# Side-chain changes in a minibinder against TsaE

The binder covers a surface of TsaE made up of an exposed strand, the loops around it and a short helical stretch. The target is this tRNA threonylcarbamoyladenosine biosynthesis protein from a Planctomycetota bacterium, and the binder has 87 residues. All structures are computed, and each binding outcome is a prediction from the modeled interface, not a measurement.

Target sequence: MNDVSVETASPEATEGIASRLARALDAGDRILLHGDLGGGKTTFVRGLLRGLDHPDPREVASPTFAIHHRYVGGRLPVDHLDLYRLDPGPALSLQGILDPLDDPDSVTAVEWPERLDGLPSNLALEVHLRRDTHRELHRRLHLVFVGARGERLRDVWSAAAGKDTPS

Starting binder sequence: MDKEDKKVILKIKDDDGNPIEDLYLQAGDKKKHKKKLAELLGVKEEDIKSLKFKFFKADDKEYAFLSIEFRRSNGSGEEKLFQLEIL

Predicted structure:
Amino acid sequence: MNDVSVETASPEATEGIASRLARALDAGDRILLHGDLGGGKTTFVRGLLRGLDHPDPREVASPTFAIHHRYVGGRLPVDHLDLYRLDPGPALSLQGILDPLDDPDSVTAVEWPERLDGLPSNLALEVHLRRDTHRELHRRLHLVFVGARGERLRDVWSAAAGKDTPS
Amino acid sequence: MDKEDKKVILKIKDDDGNPIEDLYLQAGDKKKHKKKLAELLGVKEEDIKSLKFKFFKADDKEYAFLSIEFRRSNGSGEEKLFQLEIL
């Protein structure tokens, strides 16, 4: 079984799940983030940055939707792609814009991956985030661990959780 | 037309997609725009390490992008890429 479902009651809990996963990430891992606006995708990315020990970004450019944001300063560089606002077109497979998906040294997190022309190489994790219809701060996260990178990530993540939780 | 003379718009929107401000830029006037872009990013003007305008054509349509490399006071390096509207 290569998937896990979890419910979170707050943005902080969603960041916590992402932070725990991020401690197990390796260079070159790719993460796809699925879900509607407000589903928690950006909150998940913030959790990844924290779990990789990036300095807490004092974000003041958030009002402008950047296609790509690269963070350097943590355990691994992070490339965050948000494809929601990319102007569509058949020849808009943009030179350079998708280059982070080929970077062997970074972790790449992609929001709105439906805009890609197929799955990236080195895909490790797909995250499906959904809002709860009645509980505004609650999210459902469905984690799908993909391929050998995903199995390694799941195994390390699961083993770390067992060691941190005495039974 | 010379790329330095091209006029472009960075449309600033909130997280919900609501417009906040249109910032009018010209690729040949990078120094003129640096202060406002630094304010947008929440950094000092001197913390911007590069500003690069990129133009290319595909399917008879022209595209413009702005790439900004900068650092924060905590020493972290960052790079952002924005799509621009061409006037």
């Amino acid at each position: 079984m290569n998937d896990v479902s979890v419910e979170t009651a707050s943005p902080e809990a969603t960041e916590g799940i992402a932070s725990r996963l991020a401690r197990a990430l390796d260079a070159g891992d790719r993460i796809l983030l699925h879900g509607d606006l407000g589903g928690g995708k950006t909150t998940f990315v913030r959790g990844l940055l924290r779990g990789l020990d990036h300095p807490d970004p004092r974000e003041v450019a958030s009002p402008t939707f950047a296609i790509h944001h690269r963070y350097v300063g943590g355990r691994l560089p992070v490339d965050h792609l948000d494809l929601y606002r990319l102007d569509p077109g058949p020849a808009l497979s943009l030179q350079g814009i998708l280059d982070p998906l080929d970077d062997p040294d970074s972790v790449t997190a992609v929001e709105w991956p439906e805009r890609l022309d197929g799955l990236p190489s080195n895909l490790a994790l797909e995250v499906h985030l959904r809002r709860d219809t009645h509980r505004e701060l609650h999210r459902r996260l469905h984690l799908v661990f993909v391929g050998a990178r995903g199995e390694r990530l799941r195994d390390v993540w699961s083993a770390a959780a067992g060691k941190d939780t005495p039974s | 037309m010379d790329k330095e003379d091209k006029k472009v718009i960075l449309k600033i929107k909130d997280d919900d997609g609501n417009p906040i401000e249109d910032l009018y830029l010209q690729a040949g006037d990078k120094k003129k725009h640096k202060k406002k872009l630094a304010e947008l990013l929440g950094v000092k003007e001197e913390d911007i390490k590069s500003l690069k305008f990129k133009f290319f054509k595909a399917d008879d349509k022209e595209y413009a992008f702005l790439s900004i490399e900068f650092r924060r006071s905590n020493g972290s390096g960052e790079e952002k890429l924005f799509q621009l509207e061409i006037l």

Each variant is made from the working design, the best so far, and compared with it. All changes are in the binder.

## The loop after strand 1 and the binder's sheet

The first variant is Gly17Tyr + Gly77Arg. Gly17, in a loop, only grazes target Phe65 and Arg85, while Gly77 in strand 5 pairs its backbone with target Val72. With both changes in place, the target is predicted to be engaged better, and this becomes the working design. Tyr17 lies against target Leu37, Phe65 and Tyr84 and hydrogen-bonds to Asp82 and Trp112, whereas Arg77 hardly reaches Val72. A ring with a polar tip plausibly suits this mixed site, though neither change is tested alone.

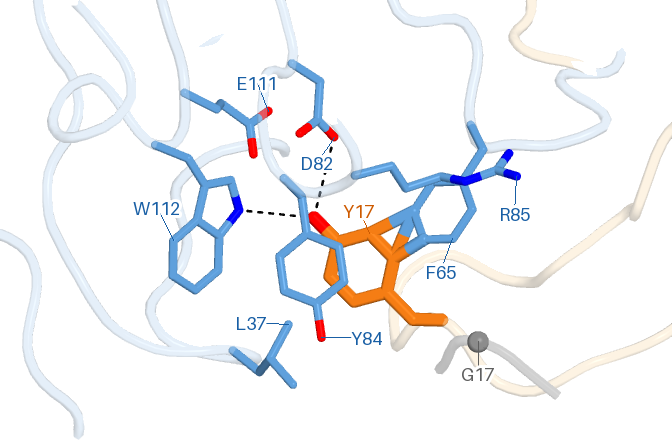
Gly17Tyr beside target Leu37, Phe65, Asp82, Tyr84 and Trp112, with the old residue gray, the new one orange and target residues blue. The close-ups each come from a single predicted structure, whose polar contacts are dashed; the text goes by what most predictions agree on, which may be fewer bonds.

Ala58Gly + Tyr63Phe + Phe65Ser alters strands 3 and 4. Ala58 and Tyr63 just brush target Ala91 and Asp87, respectively, and binder Phe65 rests on target Ile67, Leu86 and Ile97. This variant is predicted to be a much weaker binder, and no reliable pose emerges. Serine may leave the hydrophobic patch uncovered, and glycine may loosen the sheet.

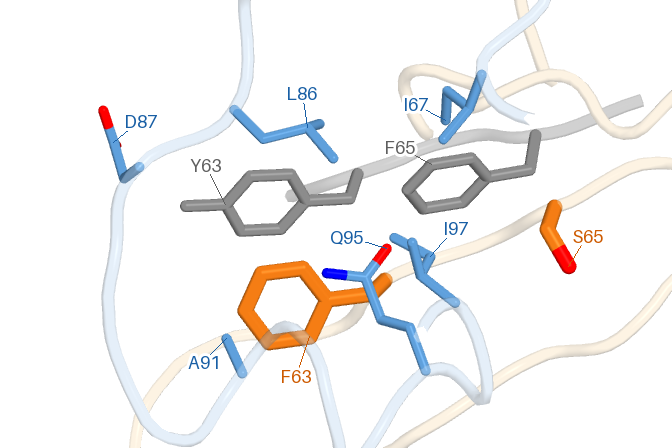
Phe65Ser and Tyr63Phe with target Ile67, Leu86, Asp87 and Ile97.

## Strand 1 and target Arg85

In Lys13Glu + Asp16Asn, the old lysine pairs its backbone with target Pro63 and holds a positive charge near target Arg85. Asp16 skims target Gly38. The variant is expected to be better able to bind and becomes the working design. Glu13 forms a salt bridge with Arg85, Tyr17 gains a backbone hydrogen bond to the same residue, and Asn16 stays peripheral. Turning repulsion into attraction is the likely benefit.

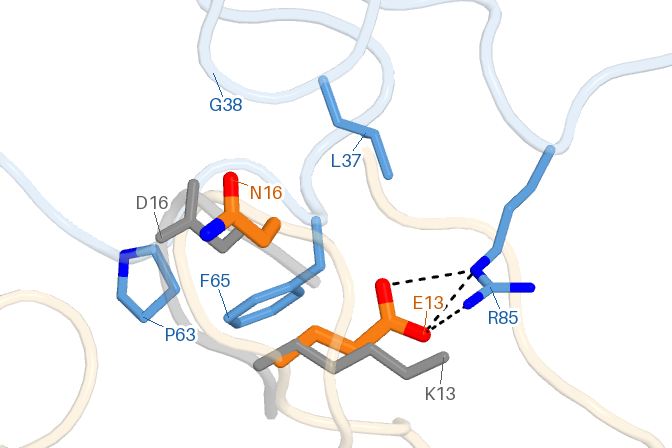
Lys13Glu and Asp16Asn with target Leu37, Gly38, Pro63 and Arg85.

Glu13Ser + Arg77Phe replaces that bridging glutamate and an arginine in marginal contact with target Val72. In this model, the pair appears to leave the binder no better or worse at binding, and it is not kept. Ser13 hydrogen-bonds to target Arg85 and pairs with the Pro63 backbone, while Phe77 remains marginal. A neutral hydrogen-bond partner may therefore suffice.

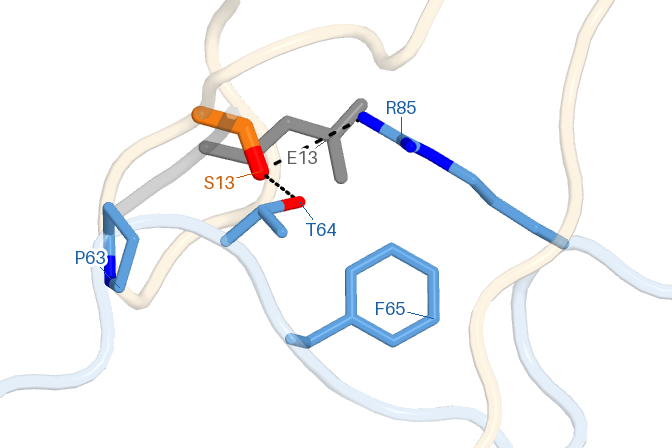
Glu13Ser with target Pro63 and Arg85.

## The hairpin of strands 4 and 5, and position 17

Ser73Tyr + Lys80Gln changes a loop serine bonded to target Glu59 and a strand lysine that bonds to target Ser62 and lies on His69. The modeled target is engaged less well than by the working design. Gln80 hydrogen-bonds to His69, but Tyr73 finds no stable partner, and binder Phe70 and Arg72 leave target Val60. The bulky ring may unsettle this turn.

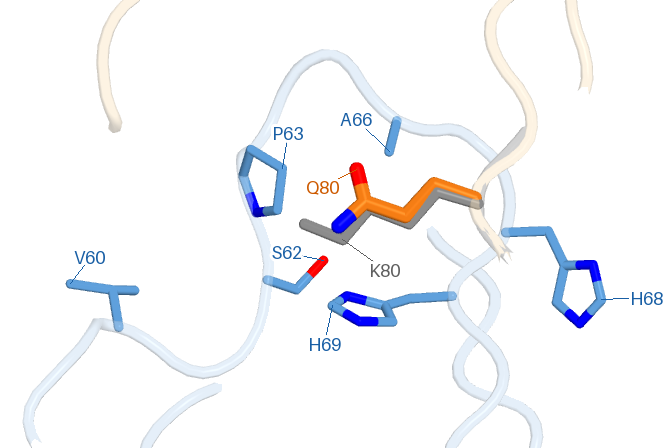
Lys80Gln with target Ser62 and His69.

Tyr17Val + Arg72Asp removes the tyrosine bonded to target Asp82 and Trp112, along with a strand 4 arginine that touches target Asp56 and Val60 and forms a salt bridge with Glu59. The result is a far weaker predicted binder. Val17 retains only packing on target Leu37 and Tyr84, and Asp72 has no lasting contact. An acid is probably ill suited to the neighborhood of target Glu59, compounding the losses at position 17.

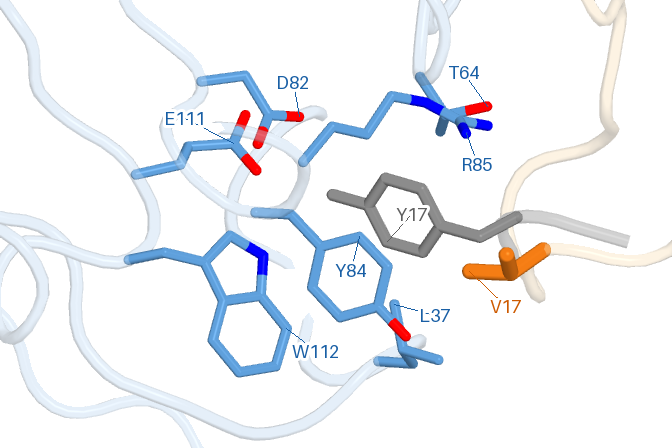
Tyr17Val with target Leu37, Asp82, Tyr84 and Trp112.

Tyr17Gln + Ser73Gly replaces the same tyrosine and the serine bonded to target Glu59. The variant is predicted to be less able to bind. Gln17 touches only target Leu37, Gly73 makes no steady contact, and the hairpin again releases target Val60. Reduced coverage at position 17 or a more flexible turn could be responsible.

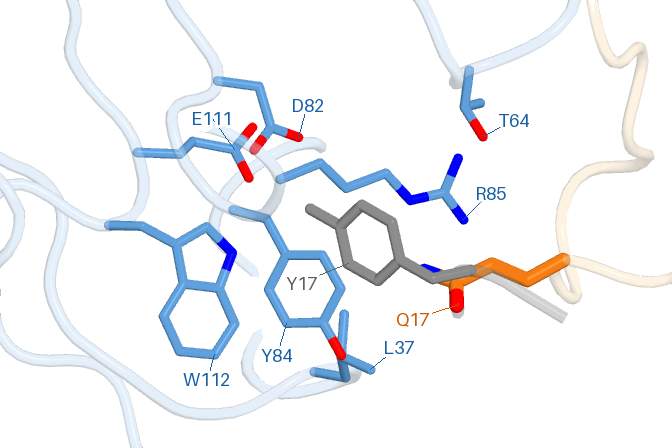
Tyr17Gln with target Leu37, Asp82, Tyr84 and Trp112.

## Strands 1 and 5 and their surroundings

Glu13Lys + Gly28Asn + Phe82Leu changes the partner of target Arg85, a loop glycine without target contacts, and a strand 5 ring resting on target Phe65 and Ala66. In the model, these changes leave the binder worse at binding. Lys13 again sets like charges together, Asn28 makes no contact, and Leu82 packs on target Thr64 and Ala66. Binder Leu81 also loses target His68 and Ile97, so repulsion is probably only part of the cost.

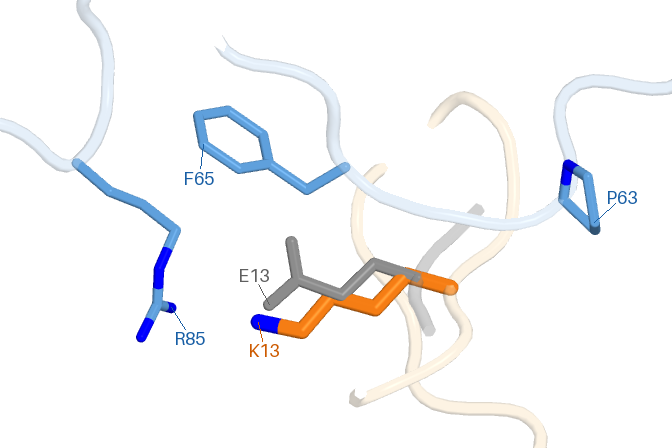
Glu13Lys with target Pro63 and Arg85.

In Phe56Trp + Glu78Ser + Phe82Leu, binder Phe56 starts on target Gln95, and binder Phe82 on target Phe65 and Ala66. Glu78 hydrogen-bonds to target His69 and the Val72 backbone and lies along Arg70 and Tyr71. Predicted engagement of the target falls. Trp56 and Leu82 keep their predecessors' partners, but Ser78 scarcely reaches the target strand, which suggests that it is too short.

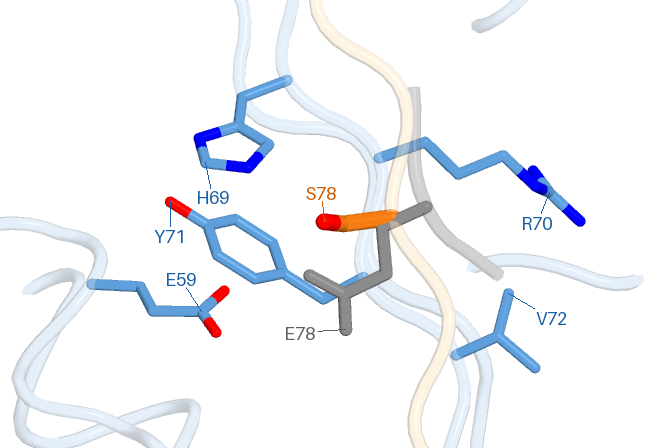
Glu78Ser with target His69, Arg70, Tyr71 and Val72.

Glu13Ala + Leu41Tyr replaces the glutamate paired with target Arg85 and a helix leucine that lightly touches target Glu59 and Val60. This variant is computed to be a weaker binder. Tyr41 gains packing on target Ala61 and Ser62 and a hydrogen bond to Thr64, while Ala13 keeps only backbone pairing with Pro63. Alanine, unlike serine, offers Arg85 no polar side chain, which may outweigh those gains.

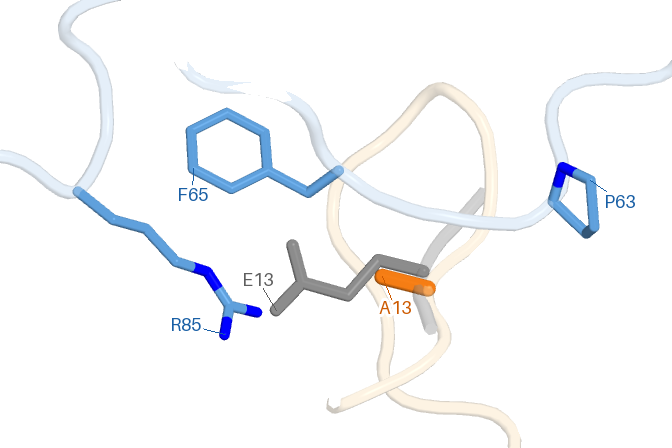
Glu13Ala with target Pro63 and Arg85.

## Position 17 and the edges of the interface

Tyr17Phe + Phe56Tyr + Glu79Asn removes the hydroxyl facing target Asp82 and Trp112, alters the ring on target Gln95, and replaces a residue whose backbone pairs with target Arg70. The changes are expected to leave the binder less able to bind. Tyr56 and Asn79 preserve their contacts. Phe17 packs on target Leu37, Tyr84 and Arg85 without hydrogen bonds, and binder Tyr63 and Phe65 lose target Leu92. Either loss could contribute.

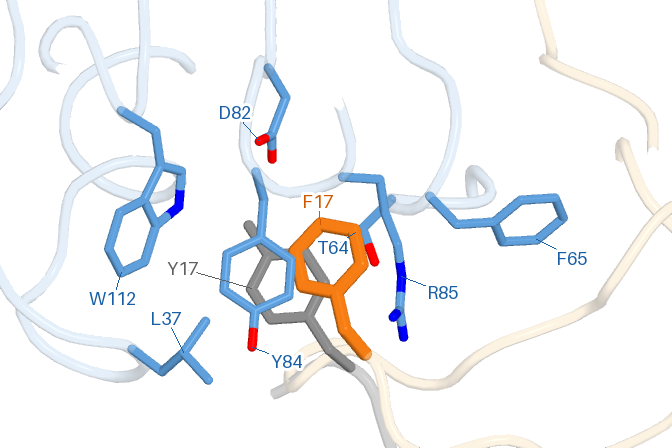
Tyr17Phe with target Leu37, Asp82, Tyr84, Arg85 and Trp112.

Tyr17Met + Ser76Met again replaces the tyrosine that spans target Leu37, Asp82, Tyr84 and Trp112, plus a strand 5 serine that packs on and bonds to target Val72. In this model, binding appears about unchanged, and the working design stays. Met17 touches only Leu37 and Met76 packs on Val72, while binder Glu13 and Phe82 gain target Thr64 and Pro63, respectively. The contacts do not fully explain the tie, but the tyrosine's hydrogen bonds seem dispensable in this combination.

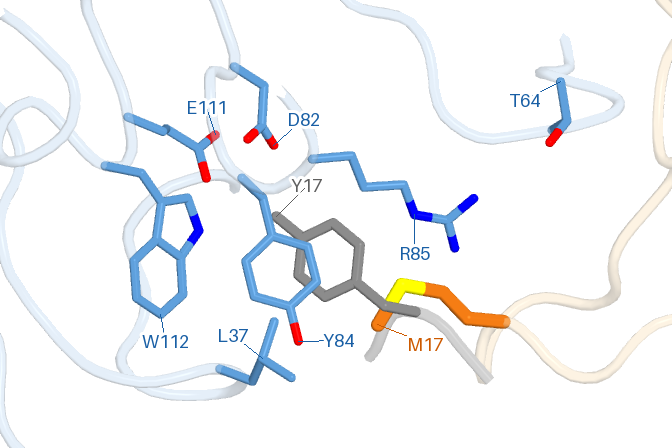
Tyr17Met with target Leu37, Asp82, Tyr84 and Trp112.

Asp14His + Tyr17Asn + Asn74Ile changes a strand 1 aspartate with no steady partner, the same tyrosine, and a loop asparagine resting on target Pro55. The target is predicted to be engaged far less well. The pose shifts: His14 meets target Pro63, Asn17 loses contact, Ile74 only grazes target Glu59, and binder Arg72 loses its salt bridge. Weakening two separate sites together may let the binder slide.

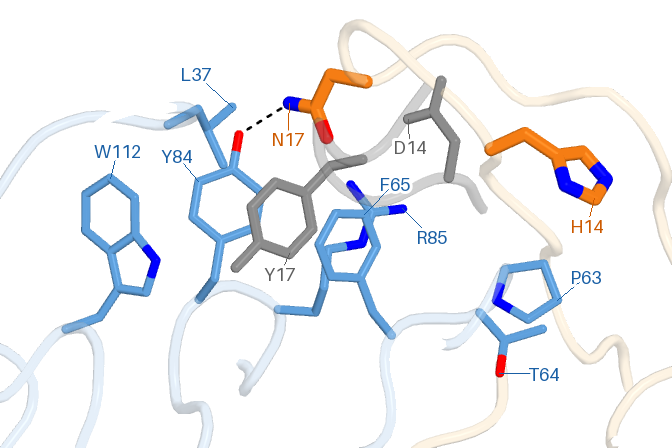
Tyr17Asn and Asp14His with target Leu37, Pro63, Tyr84 and Trp112.

Arg72Tyr + Ser73Thr replaces the neighboring residues that hold target Glu59 by a salt bridge and a hydrogen bond. The variant is a much weaker binder in the prediction. Neither new residue keeps a target contact, and in the shifted pose Tyr17 loses target Leu37 and Asp82 while binder Arg77 approaches the like-charged target Arg70. As with Arg72Asp, the missing positive charge is a likely cause.

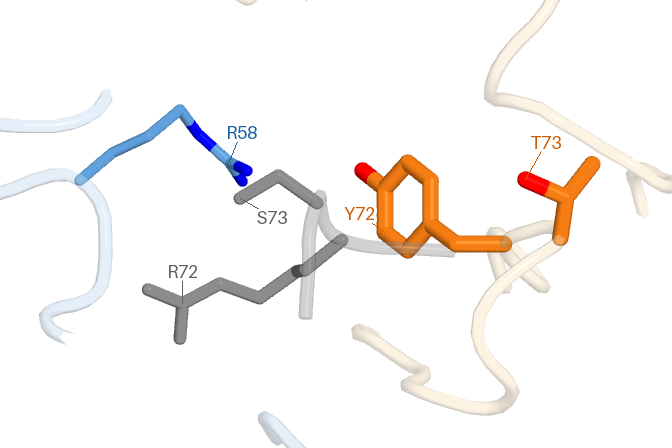
Arg72Tyr and Ser73Thr near target Arg58, with the old binder laid onto the new pose.

## Strands 1 and 3 and the adjoining loops

Leu10Thr + Phe56Tyr changes a strand 1 leucine with no steady target contact and the ring on target Gln95. The binder is expected to be far less able to bind, and it has no dependable pose. Tyr56 retained its contact in an earlier variant, so suspicion falls on Leu10, which may support the binder's own fold.

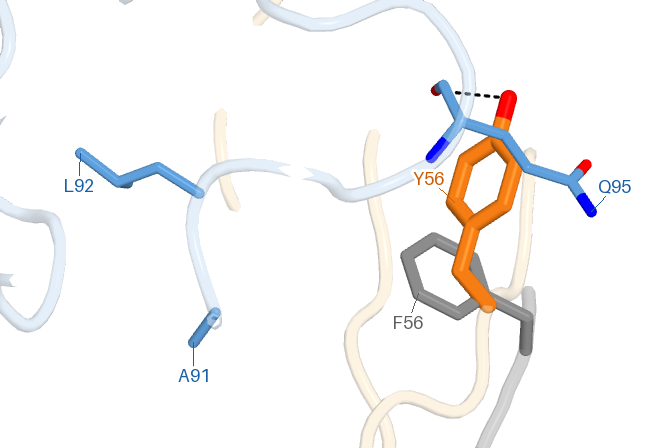
Phe56Tyr with target Ala91, Leu92 and Gln95.

Leu10Asn + Glu13Gly replaces that leucine and the partner of target Arg85. In the model, the binder is much worse at binding, again without a trustworthy pose. Asparagine and glycine both favor strands poorly, so strand 1 may be destabilized in addition to losing its salt bridge.

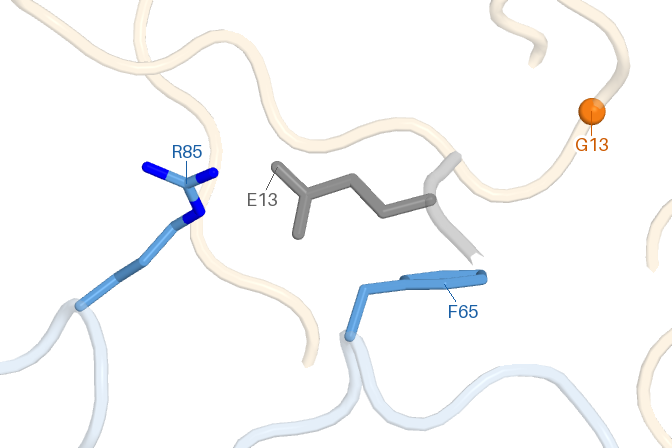
Glu13Gly with target Phe65 and Arg85, the variant laid onto the earlier design's pose.

Asp15Glu + Lys54Phe + Asp59Glu changes two loop aspartates without steady target contacts and a strand 3 lysine that packs on and hydrogen-bonds to target Gln95. With these changes, the target is predicted to be engaged better, and the variant becomes the working design. Glu15 forms a salt bridge with target Arg46, Phe54 packs on target Ile97, and binder Glu59 stays out of contact. The longer acid and the added hydrophobic cover probably outweigh the hairpin's lost contacts, including Ser73 with target Glu59.

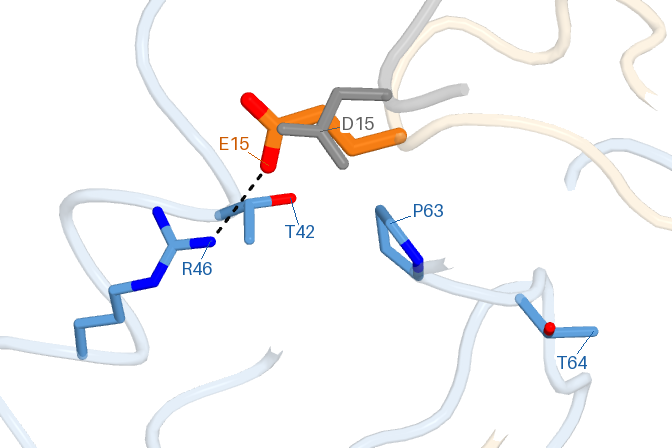
Asp15Glu with target Thr42, Arg46, Pro63 and Thr64.

## The complete interface

That variant is the best overall, with a confidently modeled interface and far better predicted binding than the start. It carries Lys13Glu + Asp15Glu + Asp16Asn + Gly17Tyr + Lys54Phe + Asp59Glu + Gly77Arg.

Final binder sequence: MDKEDKKVILKIEDENYNPIEDLYLQAGDKKKHKKKLAELLGVKEEDIKSLKFFFFKAEDKEYAFLSIEFRRSNGSREEKLFQLEIL

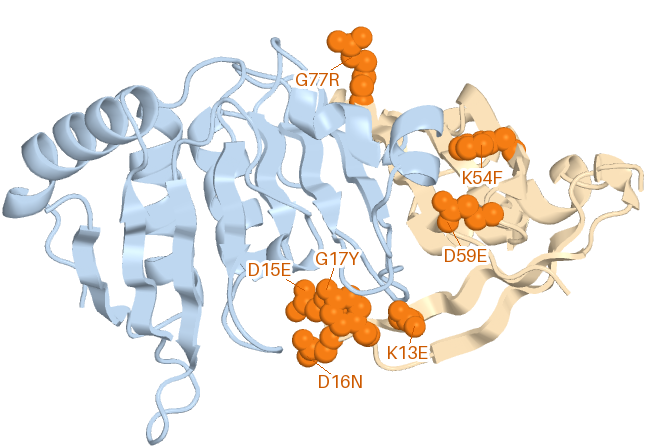
The final complex, with the target pale blue, the binder pale orange and side chains that differ from the start shown as orange spheres.

The predictions favor a binder whose strand 5 pairs with the target backbone between Ile67 and Val72, with a long polar side chain at position 78 against target His69 and Tyr71. Hydrophobic residues at binder positions 54, 63, 65 and 81 cover target Ile67, Leu92 and Ile97, and binder Phe82 rests on target Thr64 to Ala66. At position 17, tyrosine gives the fullest contact with the site around target Leu37, Asp82 and Trp112, although methionine is tolerated alongside Met76.

They also favor complementary charges: glutamate, or perhaps serine, at position 13 for target Arg85, glutamate at 15 for target Arg46, and arginine at 72 for target Glu59. Because changes always come in combination, individual roles remain inferences. Within that limit, the predictions argue against a positive or nonpolar residue at position 13, short side chains at 17, 65 or 78, loss of Arg72, and polar replacements for Leu10.